The surface this binder covers is made largely of loops, among them a glycine-rich stretch carrying an aspartate and two valines, with threonine-bearing strands nearby. It belongs to an endospore appendages core domain-containing protein from Bacillaceae.

Target sequence: MCCCPDPQFVSVSTCNSFTTTGGDVVGGATVFNNTGGPVLSGYVTLTNNPASGAITAFLANNGTNIIGPITPGNSQTVFVSNIGTLVAFSGTTGQPVSGRVCVDAARQVA

Starting design, an 80-residue minibinder: SEPEELRVFSKDDVEEISDDSITLRFAGMSLTFERIDDEEAEEKAKKSKKLKGKKVLILSYGGVPKILAEEDGDVEVYRL

In silico complex, binder last:
Amino acid sequence: MCCCPDPQFVSVSTCNSFTTTGGDVVGGATVFNNTGGPVLSGYVTLTNNPASGAITAFLANNGTNIIGPITPGNSQTVFVSNIGTLVAFSGTTGQPVSGRVCVDAARQVA
Amino acid sequence: SEPEELRVFSKDDVEEISDDSITLRFAGMSLTFERIDDEEAEEKAKKSKKLKGKKVLILSYGGVPKILAEEDGDVEVYRL
Repeated sequence: MCCCPDPQFVSVSTCNSFTTTGGDVVGGATVFNNTGGPVLSGYVTLTNNPASGAITAFLANNGTNIIGPITPGNSQTVFVSNIGTLVAFSGTTGQPVSGRVCVDAARQVA
Repeated sequence: SEPEELRVFSKDDVEEISDDSITLRFAGMSLTFERIDDEEAEEKAKKSKKLKGKKVLILSYGGVPKILAEEDGDVEVYRL
């Protein structure tokens, strides 16, 4: 019986809250940063708090929108194959949006 | 109303300056701002007390006008 060694992974599970009035990645809130780390892949969830009124939320990974528009009180999860810098931002520049971004991902260490 | 400051970059975050664009490093990303002619932005920058005396450029990010101002080597980015 010849078995290749099982790959070894380290999991990342973290959540970060945000409040921002920024309408793009320039003005938005950085909620996660894997710059310079090994490739990280997994599920990313954006939650827009009900307190955001009518203001939608967006999430960008490495400058590219991956989630949004998300209305207040709602969440969306997507799979991301190369999680880098996550920035949450408001769907209406100048209007505050608050929410949470959770990362549930793994990286291969061996 | 006054332009609103969105973010401040240090001079070390300036990756590239060309005749018609500036690229700033932000958290591992490269953000490229392109020069534009925008009369409203120019008027707001001229009237602004916050921006008085600063070196100002009118640029666009993702099609949205921004005002960039330099103070003591830092680059400040403003929304109209």

Every structure and binding outcome here comes from computation, and nothing has been measured. Target residues are always marked as such, and all others are the binder's. Each variant is built on the best design so far, the incumbent, and compared with it.

What does R79->I do to the interaction with the target?

Result: It loosens the predicted interaction. R79, on strand 7, hydrogen-bonds to the backbone of target T21 and rests against target T93. With isoleucine, no reliable bound arrangement emerges, plausibly because a short hydrocarbon has neither arginine's reach nor its hydrogen-bond donors. We keep the starting design.

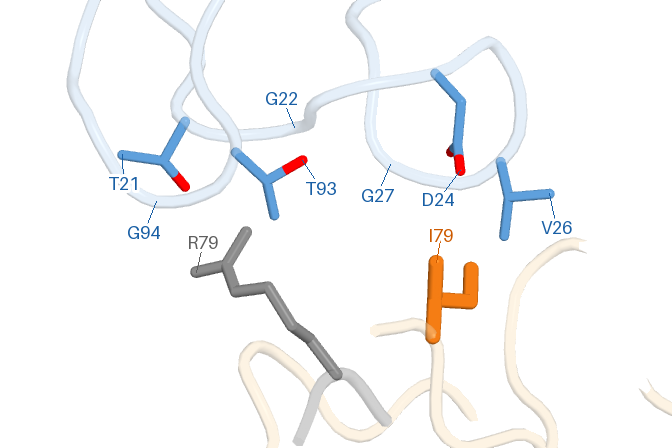
R79->I, overlaid on the earlier pose near target T21, G27 and T93, with the old side chain gray, the new one orange and target residues blue. Only one of the repeated predictions is pictured each time, with dashes for its possible hydrogen bonds; the discussion ignores those that don't recur across predictions.

If the binder carries M29->L and Y61->F, does binding get stronger?

Result: No, it is predicted to weaken. M29, on strand 4, lies against target N62 and T85, while Y61, on strand 5, covers target D24, V25 and V26. Both substitutions look conservative, yet the variant cannot be placed with confidence, and this pair alone cannot tell us which is responsible.

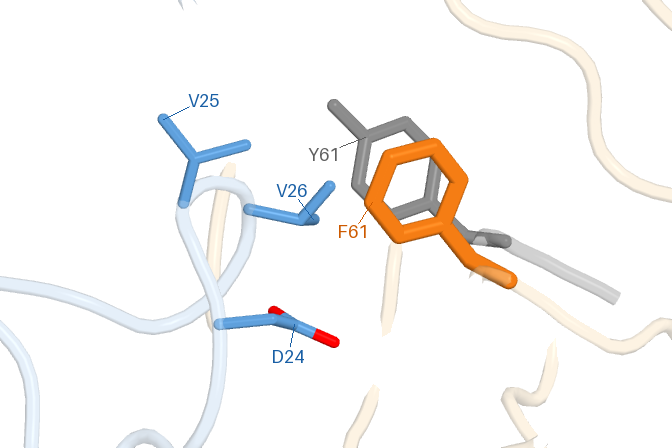
Y61->F beside target D24, V25 and V26.

What is the expected effect of L31->Q?

Result: It is expected to diminish binding. L31, on strand 4, only grazes target V25 and V26, but the glutamine variant has no dependable pose. So light a contact explains little. Perhaps a polar amide is unwelcome beside the valines, or perhaps leucine supports the binder's own fold.

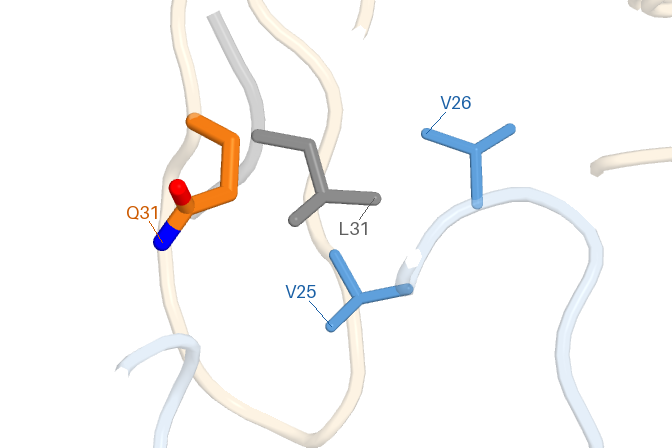
L31->Q, overlaid on the earlier pose, with target V25 and V26.

Does the K66->Y variant lose affinity for the target?

Result: No, it gains a great deal of predicted affinity and becomes the incumbent. K66, on strand 6, forms a salt bridge with target D24. Tyrosine hydrogen-bonds to that aspartate instead, lies against target V26 and G27, and bonds to the latter's backbone. R79 also gains a backbone hydrogen bond to target G27, while L6 loses touch with that glycine. The ring probably succeeds by covering the loop while still offering the aspartate a polar partner.

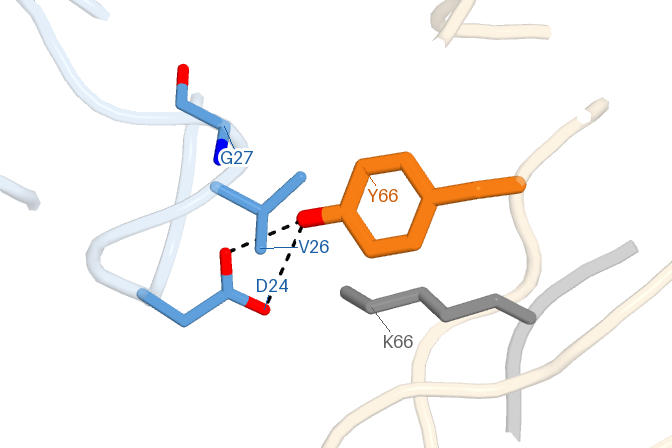
K66->Y with target D24, V26 and G27.

How does a variant with F26->E and Y66->K bind, compared with the incumbent?

Result: It is modelled as binding far more weakly, with no convincing placement. Restoring lysine undoes the gain we have just seen. On strand 3, F26 also trades a ring that contacts target V87 for a negative charge. That may add to the damage, but we cannot separate its share.

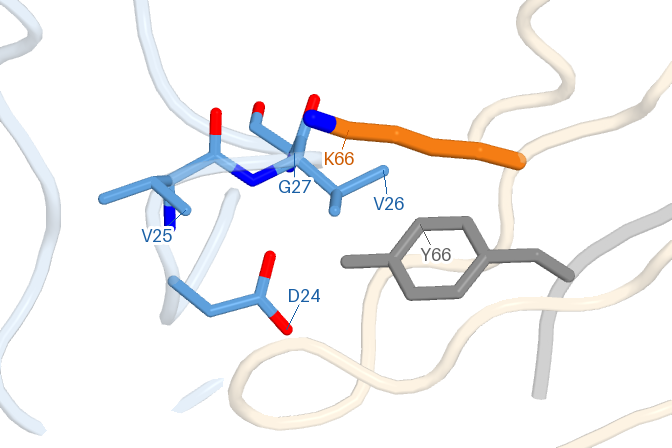
Y66->K, overlaid on the earlier pose, near target D24, V26 and G27.

Would R7->Q with F26->G compromise the binder's hold?

Result: Yes, the predicted hold suffers badly, and no trustworthy complex emerges. From strand 1, R7 hydrogen-bonds to target T30 and to the backbone of target V25, V26 and G28. Glutamine is shorter and probably cannot span that network. Glycine, meanwhile, removes the F26 ring from target V87 and may destabilize the strand. Either loss could matter.

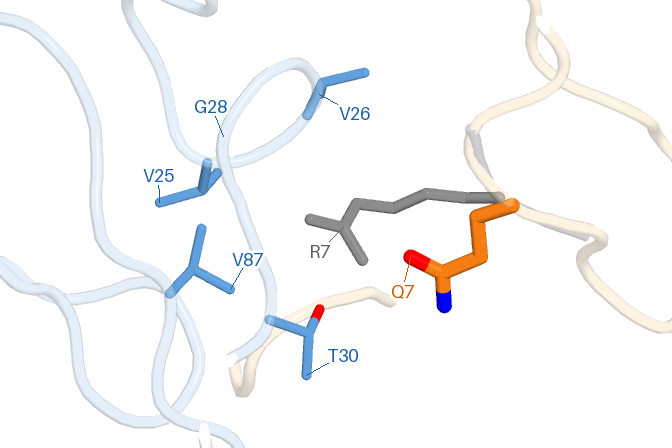
R7->Q, overlaid on the earlier pose, with target V25, V26, G28 and T30.

What do G62->K and V64->N together do to the interaction?

Result: They tighten the predicted interaction, and both pass into the incumbent. V64, on strand 6, simply touches target T93. Asparagine keeps that contact and adds hydrogen bonds to target D24 and T93. Binder position 62, in a loop, makes no lasting contact before or after. The amide is thus the likelier cause, though the pair does not isolate it.

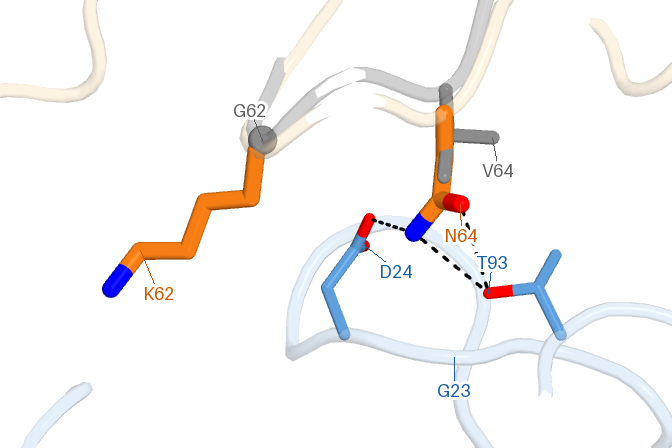
V64->N and G62->K with target G23, D24 and T93.

If the binder now carries Y61->E and N64->S, does binding strengthen?

Result: No, predicted binding falls sharply, and the pose becomes uncertain. Glutamate replaces a ring lying over target D24 and V26, and could repel the aspartate. Serine may be too short to reproduce the hydrogen bonds of N64. Both substitutions disturb partners of the same target aspartate, so neither takes the blame alone.

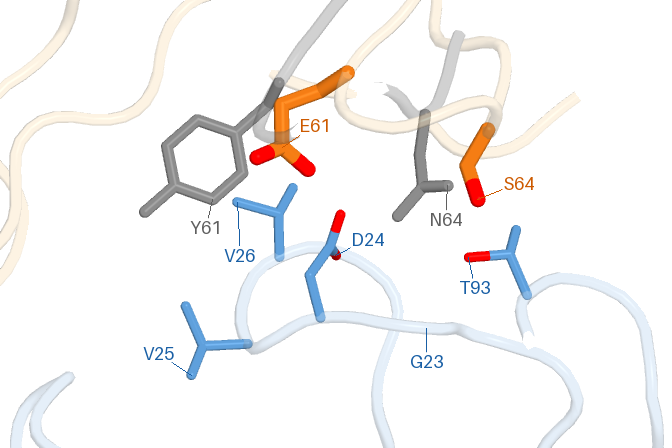
N64->S and Y61->E near target D24, V25, V26 and T93.

What effect should we expect from M29->L with N64->S?

Result: Binding is expected to diminish. Leucine touches target G63, just as methionine does in the incumbent. Serine, however, only brushes target D24 and T93, without asparagine's hydrogen bonds, and Y66 loses its packing against target D24. The contacts point toward binder position 64, although leucine may carry a cost too.

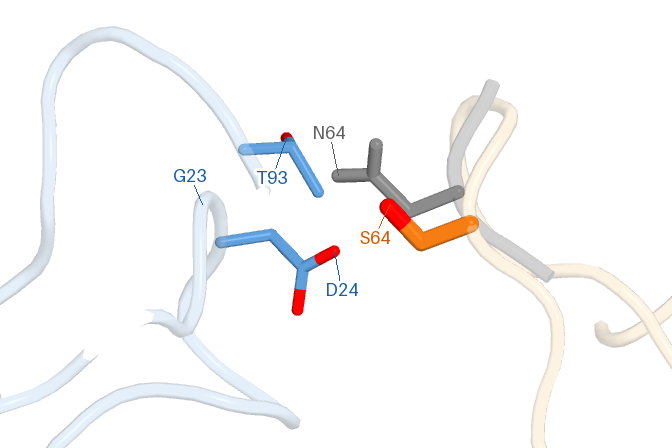
N64->S with target G23, D24 and T93.

Does a variant with S60->A and N64->K lose affinity?

Result: Yes, the computed loss is large. Binder position 60, on strand 5, has no steady contact in either form. Lysine gives up the N64 hydrogen bonds and merely skims target G23, D24 and T93, while Y61 and Y66 stop packing against that aspartate. New contacts elsewhere, including a hydrogen bond from R79 to target T21, apparently cannot compensate.

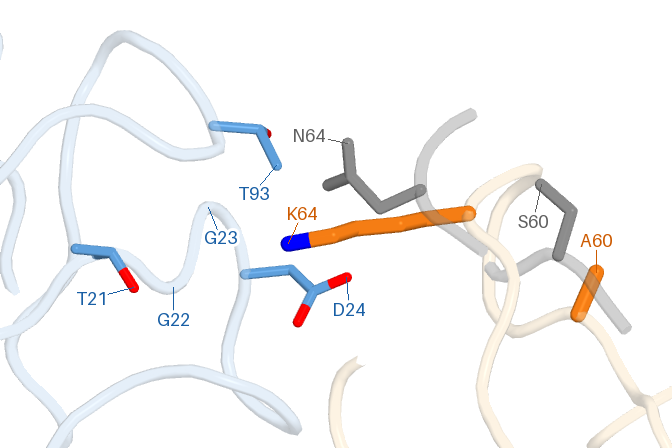
N64->K and S60->A with target T21, G23, D24 and T93.

How does the A27->Y variant compare with the incumbent?

Result: It is predicted to bind more weakly. A27 sits in a loop against target N62. Tyrosine retains that contact, packs against target T85 and hydrogen-bonds to target T35 and T85, but neighbouring F26 loses target V87. The bulky newcomer may displace a more valuable contact, so added hydrogen bonds need not improve a design.

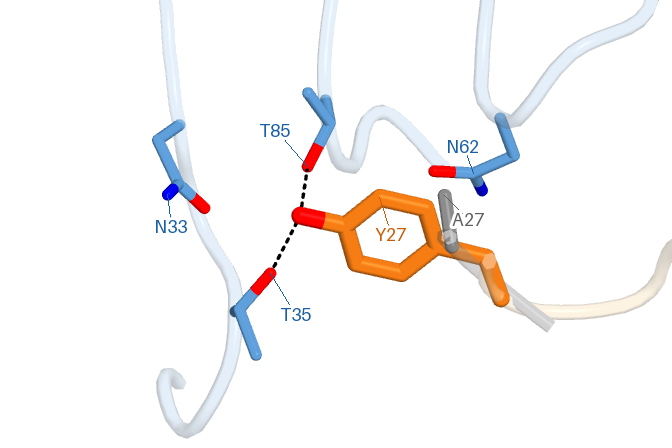
A27->Y among target N33, T35, N62 and T85.

Would I17->K compromise the hold on the target?

Result: Probably not, as the predicted hold stays about the same. Neither isoleucine nor lysine at this strand 2 position engages the target consistently, which fits the lack of effect. The incumbent keeps I17.

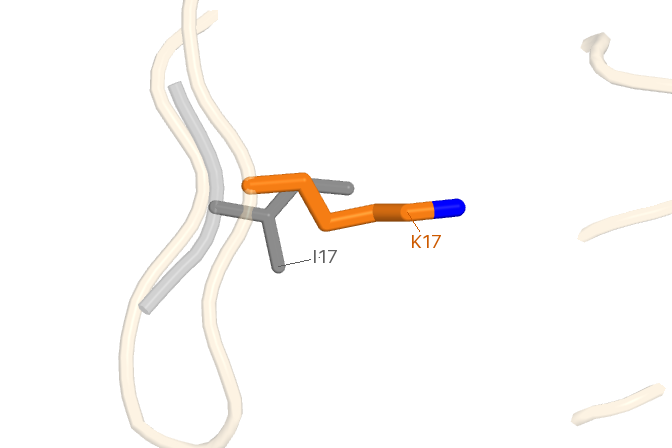
I17->K, with no target residue near enough to draw.

What happens to the interaction with R7->E and L31->V?

Result: The modelled interaction loosens. Glutamate cannot donate hydrogen bonds to backbone carbonyls as arginine does, and the whole R7 network disappears. At binder position 31, contact shifts from target V25 to target V26. Other contacts rearrange too, with F26 leaving target V87 for target V26. Losing arginine is a plausible main cost, but it is not tested alone.

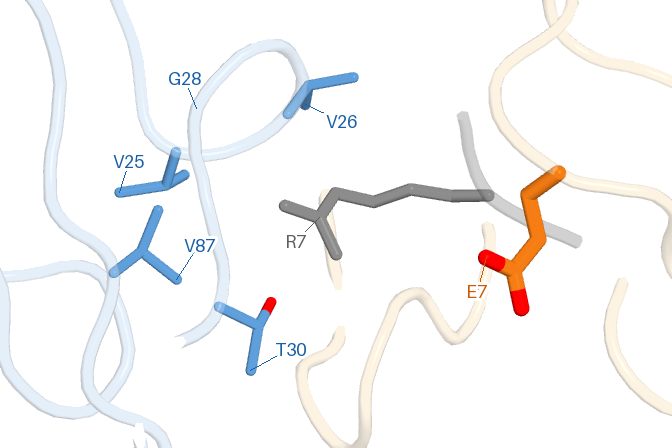
R7->E near target V25, V26, G28 and T30.

If the binder carries N64->K alone, does binding get stronger?

Result: No, it is predicted to weaken greatly, leaving no credible pose. This substitution is therefore damaging without S60->A. We might expect lysine to suit target D24, but a compact amide that links target D24 and T93 seems to fit better than a long, charged chain.

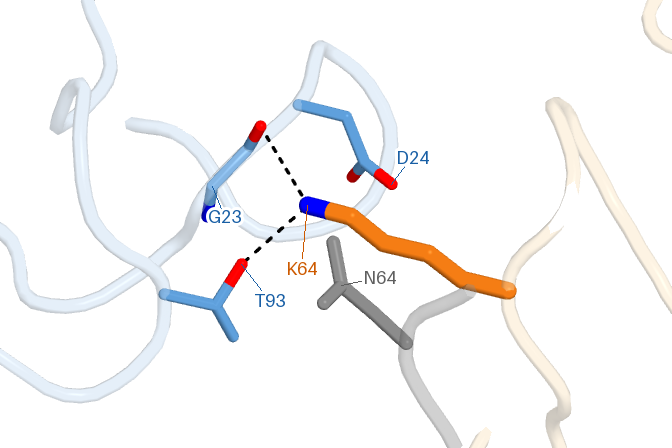
N64->K beside target G23, D24 and T93.

What is the expected effect of M29->T with T32->V?

Result: They are expected to enhance binding, and both join the incumbent. T29 keeps the contact with target G63 and adds a hydrogen bond to the backbone of target N62. F26 gains packing against target G63 and T85, and Y61 against target V25. The smaller, polar threonine may let the surfaces settle together. V32, also on strand 4, makes no steady target contact, but valine favors strands and could contribute indirectly.

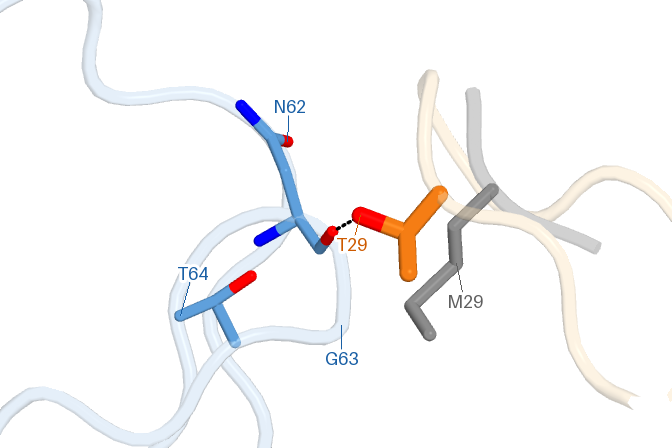
M29->T with target N62, G63 and T64.

Does a variant with E16->D and Y61->F lose affinity?

Result: No, predicted affinity is roughly preserved, and the incumbent stays. Binder position 16, on strand 2, has no lasting target contact with either acid. Phenylalanine covers target D24, V25 and V26 just as tyrosine does.

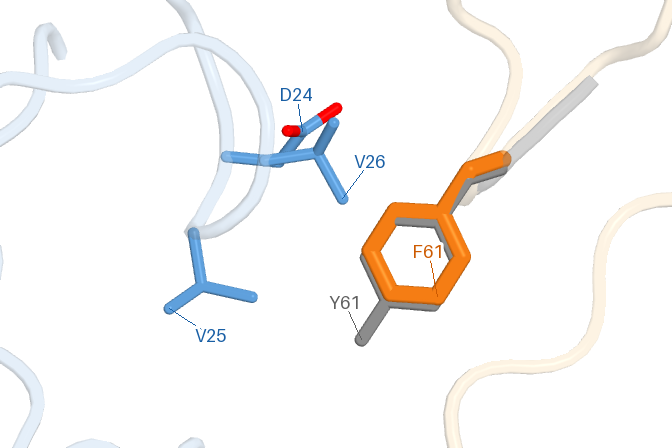
Y61->F against target D24, V25 and V26.

How does Y61->F on its own compare with the incumbent?

Result: It is modelled as binding about equally well and is not carried forward. The same target residues remain covered, suggesting that the ring matters and its hydroxyl is dispensable. This casts suspicion on leucine in the earlier pairing of M29->L with Y61->F, although that variant has a different background.

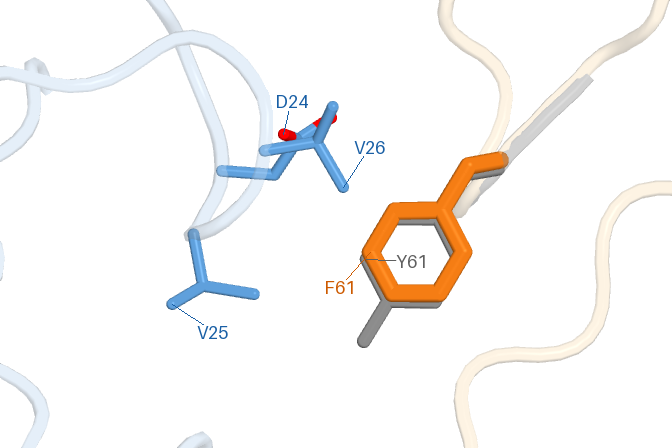
Y61->F alone, with target D24, V25 and V26.

Would Y66->K with V77->A compromise the binder's hold?

Result: Yes, the predicted hold is far weaker, and we keep the incumbent. Lysine forms a salt bridge with target D24 and still touches target V26, but it gives up tyrosine's packing and backbone hydrogen bond at target G27. Farther away, F26 leaves target T85 and T29 loses its bond to target N62, while L6 and R79 regain contacts with target G27 and T21, respectively. Binder position 77, on strand 7, only grazes target V26 as either valine or alanine. Losing the ring is the likelier cause, given what K66->Y does alone, though alanine may contribute.

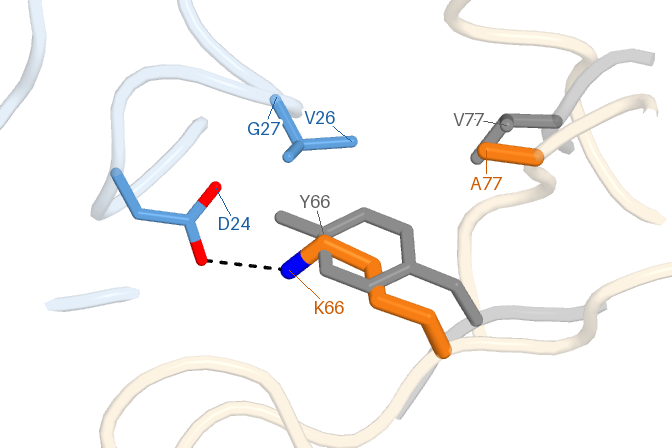
Y66->K and V77->A with target D24, V26 and G27.

The best design overall carries M29->T, T32->V, G62->K, V64->N and K66->Y. It is predicted to bind far better than the starting design, and its interface is modelled with confidence.

Final sequence: SEPEELRVFSKDDVEEISDDSITLRFAGTSLVFERIDDEEAEEKAKKSKKLKGKKVLILSYKGNPYILAEEDGDVEVYRL

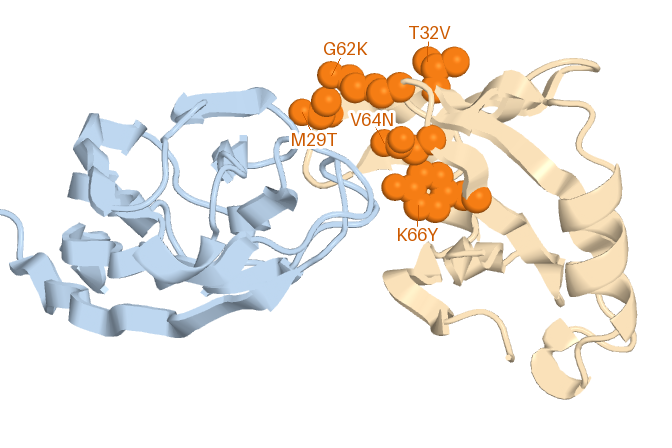
The whole final complex, with the target pale blue, the binder pale orange and side chains that differ from the start shown as orange spheres.

So what does this target want from a binder? The predictions favor surrounding the target loop from D24 to G28 with rings and well-placed hydrogen-bond donors. The clearest case is tyrosine at binder position 66, which both covers the loop and bonds to it. Position 64 favors asparagine, linking target D24 and T93, and position 61 accepts either tyrosine or phenylalanine. R7 and R79 reach the loop's backbone, while L31 and F33 supply nonpolar contact with its valines.

At the neighbouring patch, the favored design spreads F26 across target V25, N62, G63, T85 and V87. It keeps A27 small and uses T29 to bond to the backbone of target N62, though that threonine's benefit is seen only together with V32.

The predictions argue against lysine at binder positions 64 and 66, despite the nearby target aspartate, and against isoleucine at 79, glutamine at 31 and tyrosine at 27. With less certainty, since the evidence comes from paired substitutions, they also discourage replacing R7 or F26, or introducing glutamate at 61, serine at 64 or leucine at 29.